# Substitutions in a nanobody against a nucleotidyltransferase domain

The target was a nucleotidyltransferase domain-containing protein, and the binder was a 120-residue nanobody.

Target sequence: MKKAQKIKKIPYLNYYEDRFINELIEKIKNLYPNIKKIILYGSKARGDFLEDSDIDLLFVVEKAIDKKTKFLIYDLISELEIKYTVLVSVVFACEEDFKTKKINFLSNIKKEGILLWLRE

Starting nanobody: EVQLLESGGGEVQPGGSLRLSCAASGFTFIVRYSSWYRQAPGKQREWVSVINRRGNTKYAESVKGRFTISRDNAKNTLYLQMSSLRAEDTAVYYCAKAVVSDDYTYRTYWGQGTLVTVKP

Structure prediction before any mutation:
């Protein structure tokens, strides 16, 4: 029987979504050093989700991420979505833009987002 | 505006066959995987099958050996060949595609559904 691997239980994620997040974090931290944070936002962070709602994820990166690396990450994400039968939406933002630029989208994530993982 | 349009639904006798199609239109986009879901009256929507970018497939246990997912990338069309149909296969069938949009965001788009009725 495998031990739960999340540092922190996220109240609105089901068992399979929780396992998806755990495996995603393990793969990301080992393969993609440019990714510094993963933040849950949207309805699953707020608690007003519908049954078929996506898991909305923001990947915060240190440097602008190139197209090839995005597609490798999307390949990983799609394999995990299939494995756990979950639906995911992904957006990237640079650390500088997240800290300094005022966009309603990023401001909402700062307000409602749940930090899933932070690189040490 | 990405649109997915299912077709091929209809009435069929038990043991019969149908082929569903899902045509994609709208923006240029990159499909990571494509899926079929179904929703029977009064029930929750359930996953049926998936085909990923590399052509690997997976099926729900209830349809294994009877349904075949396939695609024609040149036509941007997804197919579900259904054989040995049973009354419990009666449902609205939806296609879904996990795509990278023109703005390089990753999300799932859904079709409007096509009704399959297997007569008792």
């Amino acid at each position: 029987m495998k031990k739960a691997q999340k540092i922190k239980k996220i109240p609105y994620l089901n068992y399979y979504e929780d396992r998806f997040i755990n495996e995603l974090i393990e793969k990301i931290k080992n393969l993609y050093p440019n990714i510094k944070k993963i933040i849950l936002y949207g309805s699953k962070a707020r608690g007003d989700f519908l049954e078929d709602s996506d898991i909305d994820l923001l990947f915060v990166v240190e440097k602008a991420i190139d197209k090839k690396t995005k597609f490798l990450i999307y390949d990983l994400i799609s394999e995990l979505e299939i494995k756990y039968t979950v639906l995911v939406s992904v957006v990237f933002a640079c650390e500088e833009d997240f800290k300094t630029k005022k966009i309603n989208f990023l401001s909402n994530i700062k307000k409602e987002g749940i930090l899933l993982w932070l690189r040490e | 505006e990405v649109q997915l349009l299912e077709s091929g639904g209809g009435e069929v006798q038990p043991g019969g066959s149908l082929r569903l199609s899902c045509a994609a239109s709208g923006f240029t986009f990159i499909v990571r995987y494509s899926s079929w879901y179904r929703q029977a009256p009064g029930k929750q929507r359930e996953w049926v099958s998936v085909i990923n970018r590399r052509g690997n497939t997976k099926y729900a246990e209830s349809v294994k050996g009877r349904f075949t997912i396939s695609r024609d990338n040149a036509k941007n069309t997804l197919y579900l060949q259904m054989s040995s149909l049973r009354a419990e296969d009666t449902a609205v069938y939806y296609c879904a595609k996990a795509v990278v949009s023109d703005d390089y965001t990753y999300r799932t788009y859904w079709g409007q559904g096509t009704l399959v009725t297997v007569k008792p």

The site on the target comprised a helical face from K67 to I82, a strand from L87 to V91, and loop residues E51, D52, D54, T85 and V86. Numbering runs sequentially along each chain and follows no antibody scheme.

All structures and outcomes here were predicted by computer, not measured by experiment. Each mutant was built on, and compared with, the best design so far, called the baseline.

## Mutant 1: T108E

Taken on its own, T108E appeared to disfavor predicted binding. T108, in CDR3, had only grazed the target's D54 and L87. The mutant could not be placed reliably, so its contacts were unknown, but a glutamate near the acidic D54 may have been repelled.

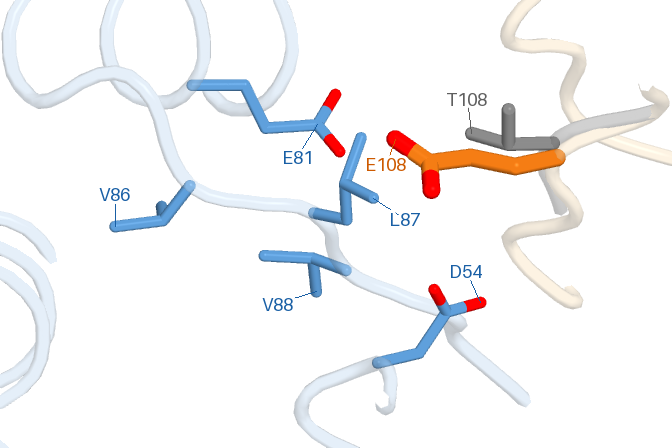
T108E overlaid on the baseline pose, with the old side chain gray, the new one orange, and target residues including D54 and L87 blue. In every panel, a dashed line is a polar contact in that particular model; the text goes by what most predictions agree on, which may be fewer bonds.

## Mutant 2: Y33F and Y106K

The binder was modified through Y33F and Y106K, and its predicted affinity fell. Y33, in CDR1, had rested against the target's S78, E81 and I82. Y106, in CDR3, had spanned the target's helix and strand, contacting Y74, I77, S78, E81 and V90. Both tyrosines had hydrogen-bonded to E81. No dependable pose emerged, and the cause could have been the lost hydroxyl at 33, the lost ring at 106, or both.

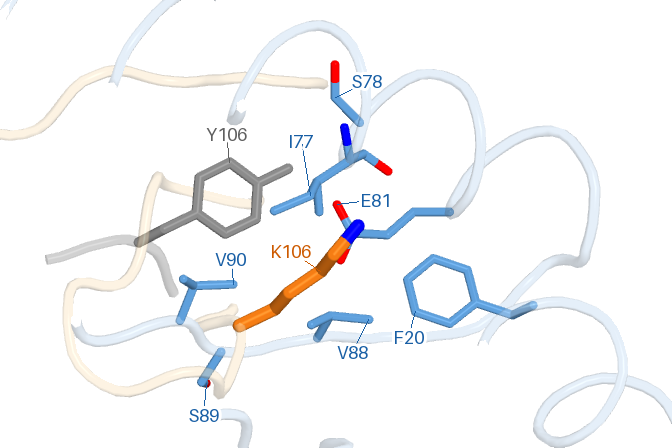
Y106K overlaid on the baseline pose, among target residues I77, S78, E81 and V90.

## Mutant 3: K58L

The K58L mutant's computed affinity probably sank below the baseline's. K58, in CDR2, had made only glancing contact with the target's I82 and K83, and the mutant's pose was uncertain. Such marginal contacts did not explain the decline.

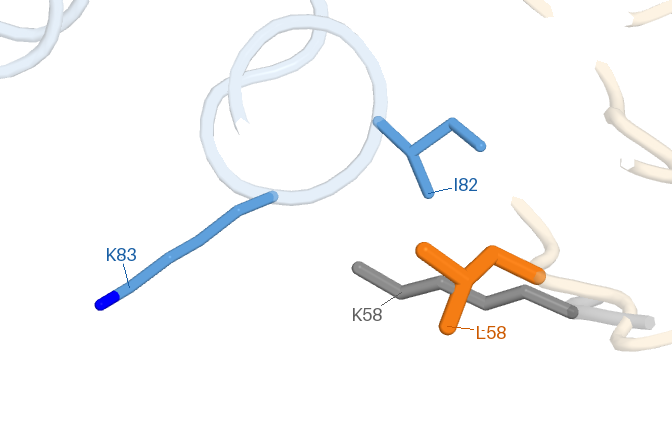
K58L beside target residues I82 and K83.

## Mutant 4: Y33W and N52I

In silico, the affinity of the Y33W and N52I mutant declined relative to the baseline. Tryptophan removed the hydroxyl with which Y33 had bonded to the target's E81, while isoleucine replaced a CDR2 asparagine that had just brushed the target's I82. The larger ring may have fitted poorly, but there was no trustworthy pose, and neither substitution was tested alone.

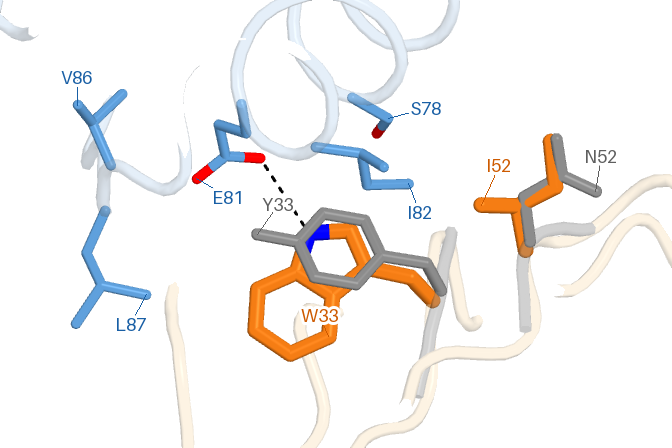
Y33W and N52I near target residues S78, E81 and I82.

## Mutant 5: V100M

Against the target, the V100M mutant was predicted to perform worse than the baseline. V100, in CDR3, had nestled against the target's aromatic F71 and Y74. The mutant's placement was unresolved, although a long, flexible methionine plausibly suited this space less well than a compact valine.

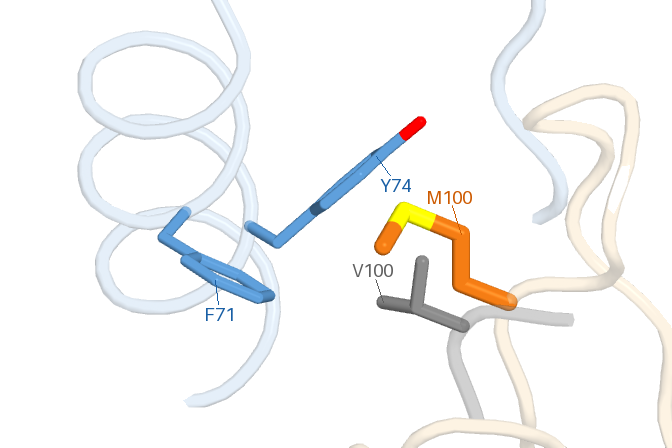
V100M with target residues F71 and Y74.

## Mutant 6: V100I and Y104H

Taken together, V100I and Y104H appeared to disfavor binding in the prediction. Y104, in CDR3, had lain against the target's K67 and F71, with a hydrogen bond to K67 and a backbone hydrogen bond to the target's Y74. Histidine shortened that side chain, while isoleucine added bulk at 100, beside F71 and Y74. The new contacts could not be established, and either change might have been responsible.

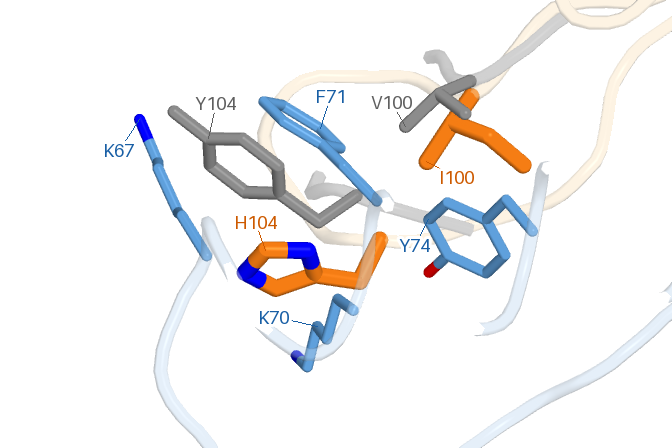
V100I and Y104H with target residues K67, K70, F71 and Y74.

## Mutant 7: Y106W

With Y106W as the modification, the binder's modelled affinity fell. No reliable pose was obtained. Tryptophan kept an aromatic ring but was larger and lacked tyrosine's hydroxyl, which suggested that aromatic character alone was insufficient between the target's E81 and V90.

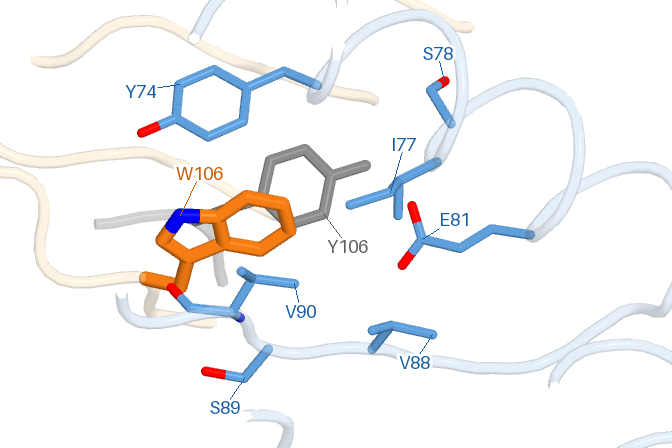
Y106W among target residues Y74, I77, S78, E81 and V90.

## Mutant 8: Y104D

The Y104D mutant's affinity was predicted to rise far above the baseline's. Aspartate gave up the tyrosine's contacts with the target's K67 and F71, and instead settled against the target's K70 in a salt bridge. The backbone hydrogen bond to the target's Y74 survived, and the binder's R32 gained contact with F71.

A short, negatively charged side chain seemed to complement this lysine-bearing end of the helix better than a ring did. Y104D was carried forward.

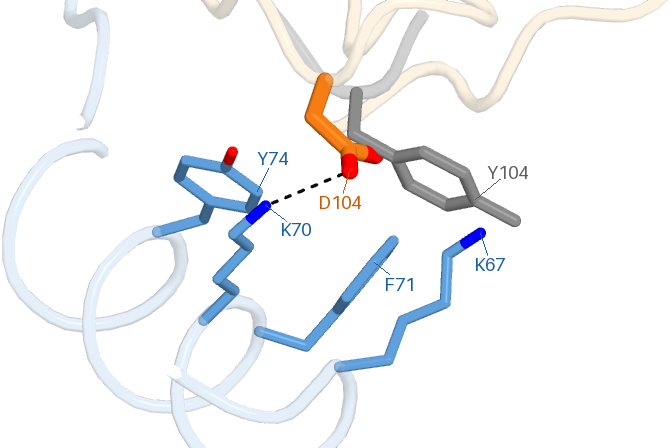
Y104D with target residues K67, K70, F71 and Y74.

## Mutant 9: N52S and K58Q

In silico, the N52S and K58Q mutant's affinity improved over the baseline. In that baseline, K58 had hydrogen-bonded to the backbone of the target's I82, and N52 had lightly touched the same residue. Afterward, Q58 only skimmed I82 and S52 had no persistent target contact.

These reduced contacts did not account for the gain, and neither CDR2 substitution could be credited separately. Both joined Y104D in the baseline.

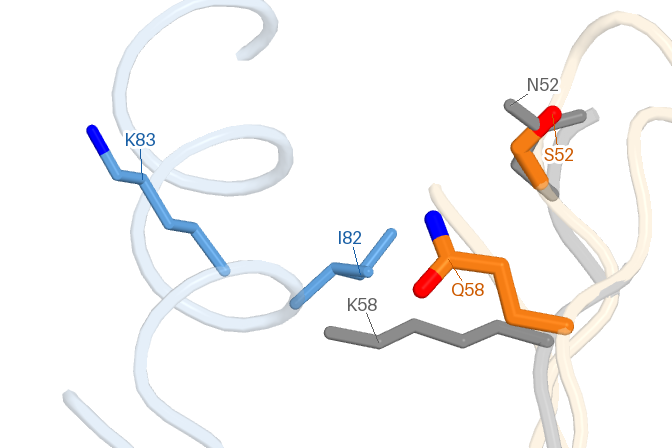
N52S and K58Q near target residues I82 and K83.

## Mutant 10: Y106L

Against the target, the Y106L mutant performed far worse than the baseline in the prediction. Leucine still reached the target's Y74, I77 and V90, but lost contact with S78 and E81, including the hydrogen bond to E81. The backbone-to-backbone hydrogen bond with V90 also disappeared.

Elsewhere, the binder's R32 shifted from the target's F71 and D75 to S78 and E81, and the binder's R107 left the target's S89. Hydrophobic packing apparently replaced only part of what tyrosine supplied.

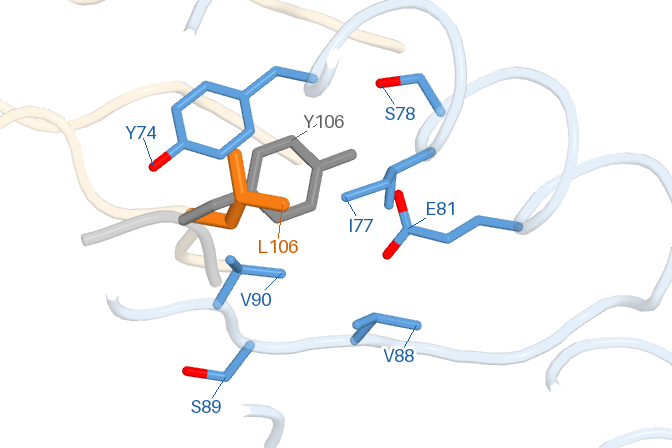
Y106L among target residues Y74, I77, S78, E81 and V90.

## Mutant 11: Y33I and Y106G

As a pair, Y33I and Y106G appeared to disfavor computed binding strongly. I33 retained only the target's S78, and G106, lacking a side chain, scarcely met the target's Y74, S89 and V90. Neither bonded to the target's E81.

The binder's R32 again abandoned the target's F71 and D75, this time for Y74, S78 and E81, and the binder's D104 lost its backbone bond to Y74. Removing both rings probably hollowed out the center of the interface.

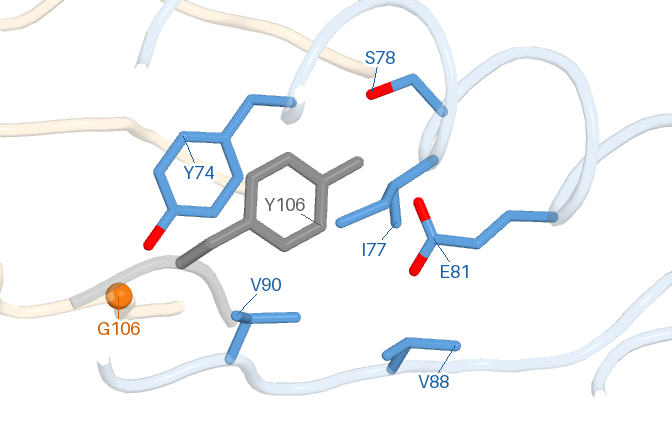
Y106G with target residues Y74, I77, E81 and V90.

## Mutant 12: Y106V

The binder was altered through Y106V, and its predicted affinity fell steeply. The mutant could not be positioned with confidence. Valine was presumably too short to span the target's helix and strand, and its side chain offered no hydrogen bond to the target's E81.

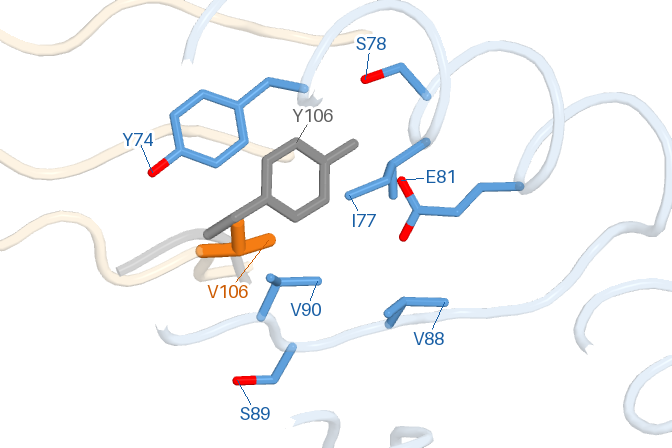
Y106V with target residues Y74, I77, S78, E81 and V90.

## Mutant 13: R32F

The R32F mutant's modelled affinity probably rose above the baseline's. R32, in CDR1, had contacted the target's F71 and formed a salt bridge with its D75. Phenylalanine surrendered the charge pair but lay along the target's F71, Y74, D75 and S78. The binder's R53 gained contact with F71, while its V100 lost that contact.

A rigid ring covering this partly aromatic face was likely worth more than the salt bridge. R32F was carried forward.

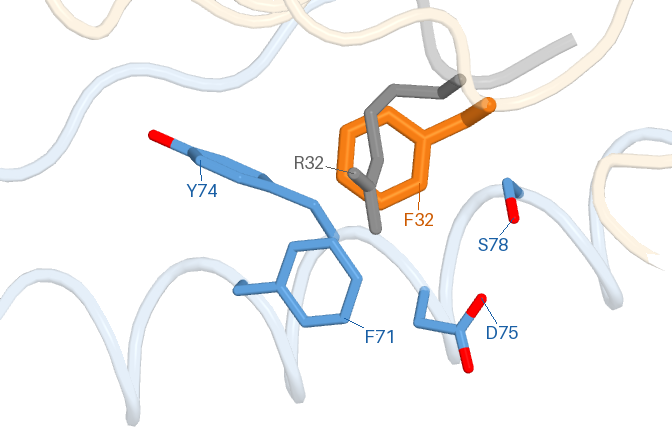
R32F against target residues F71, Y74, D75 and S78.

## Mutant 14: R54K

In silico, the R54K mutant's affinity was on par with the baseline. R54, in CDR2, had formed salt bridges with the target's D75 and E79, whereas lysine only just reached E79. Those bridges may have contributed little net stability, as is common when water competes for charged groups. The baseline kept R54.

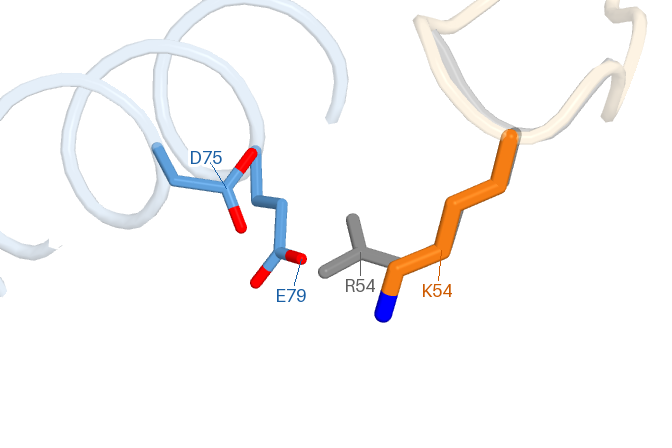
R54K near target residues D75 and E79.

## Mutant 15: Y33K and T108Y

Against the target, the Y33K and T108Y mutant was computed to perform far worse than the baseline. K33 kept contact with the target's E81 and I82 and formed a salt bridge with E81, but lost the target's S78. Y108 preserved threonine's contact with the target's L87 and added packing and a hydrogen bond to E81.

The binder's Q58 and D104 gained packing against the target's I82 and K70, respectively, while its F32 and R107 parted from the target's S78 and S89. The new contacts may not have compensated for losing the ring at 33, although a poor fit at 108 was also possible.

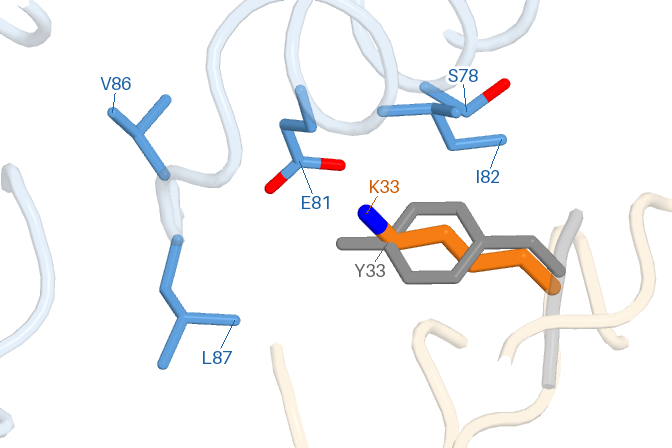
Y33K with target residues S78, E81 and I82.

## Mutant 16: V99A

Taken on its own, V99A appeared neutral for predicted binding. Neither valine nor alanine at this CDR3 position made lasting contact with the target, consistent with the unchanged result. The baseline retained valine.

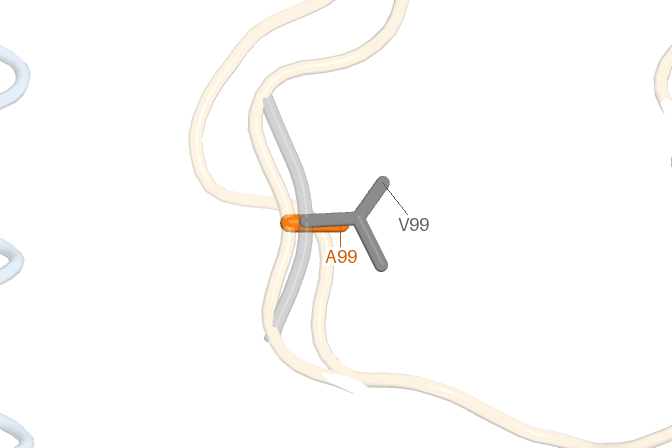
V99A, with no target residue near enough to be drawn.

## Mutant 17: I30L and R53E

The binder was modified through I30L and R53E, and its expected affinity held roughly steady. In CDR1, L30 rested on the target's F71 as isoleucine had. In CDR2, E53 lost arginine's contact with F71 and its salt bridge to the target's D75, and found no stable partner. The R53 contacts therefore seemed dispensable, unless leucine offset their loss. Neither substitution was kept.

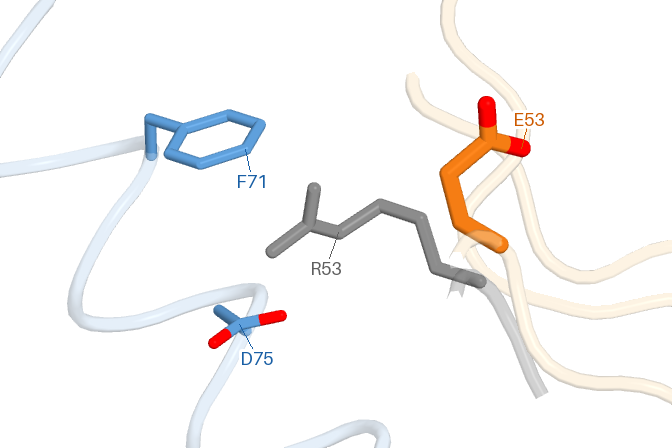
R53E near target residues F71 and D75.

## What the target favored

The best design was mutant 13, which carried R32F, N52S, K58Q and Y104D. It was predicted to bind far better than the starting nanobody, and its interface was modelled with confidence.

Final nanobody: EVQLLESGGGEVQPGGSLRLSCAASGFTFIVFYSSWYRQAPGKQREWVSVISRRGNTQYAESVKGRFTISRDNAKNTLYLQMSSLRAEDTAVYYCAKAVVSDDDTYRTYWGQGTLVTVKP

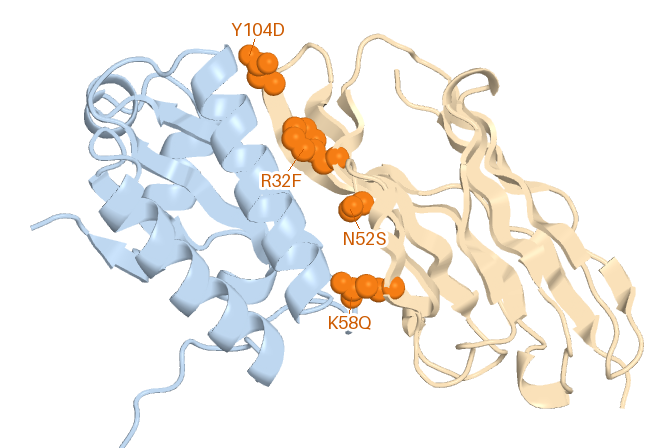
The final complex, with the target pale blue, the binder pale orange, and the R32F, N52S, K58Q and Y104D side chains as orange spheres.

The predictions favored an aromatic center on the binder. Y106 linked the target's helix and strand, Y33 joined it in hydrogen-bonding to the target's E81, and F32 covered the target's helix from F71 to S78. Alongside these, the predictions favored an aspartate at 104 to pair with the target's K70, a compact valine at 100 against its Y74, and threonine at 108 against its L87. Serine at 52 and glutamine at 58 were favored as a pair, for reasons the contacts left unclear. Framework residues Q44, R45, W47 and W110 met the target's loops and strand but were never varied.

The predictions disfavored every mutant that replaced the binder's Y106 or Y33, although Y33 was never changed alone. They also argued against methionine at 100, glutamate at 108 and leucine at 58, while tolerating the substitutions tried at 30, 53, 54 and 99. Overall, they favored keeping well-fitted rings on the target's helix over preserving salt bridges to its D75 and E79.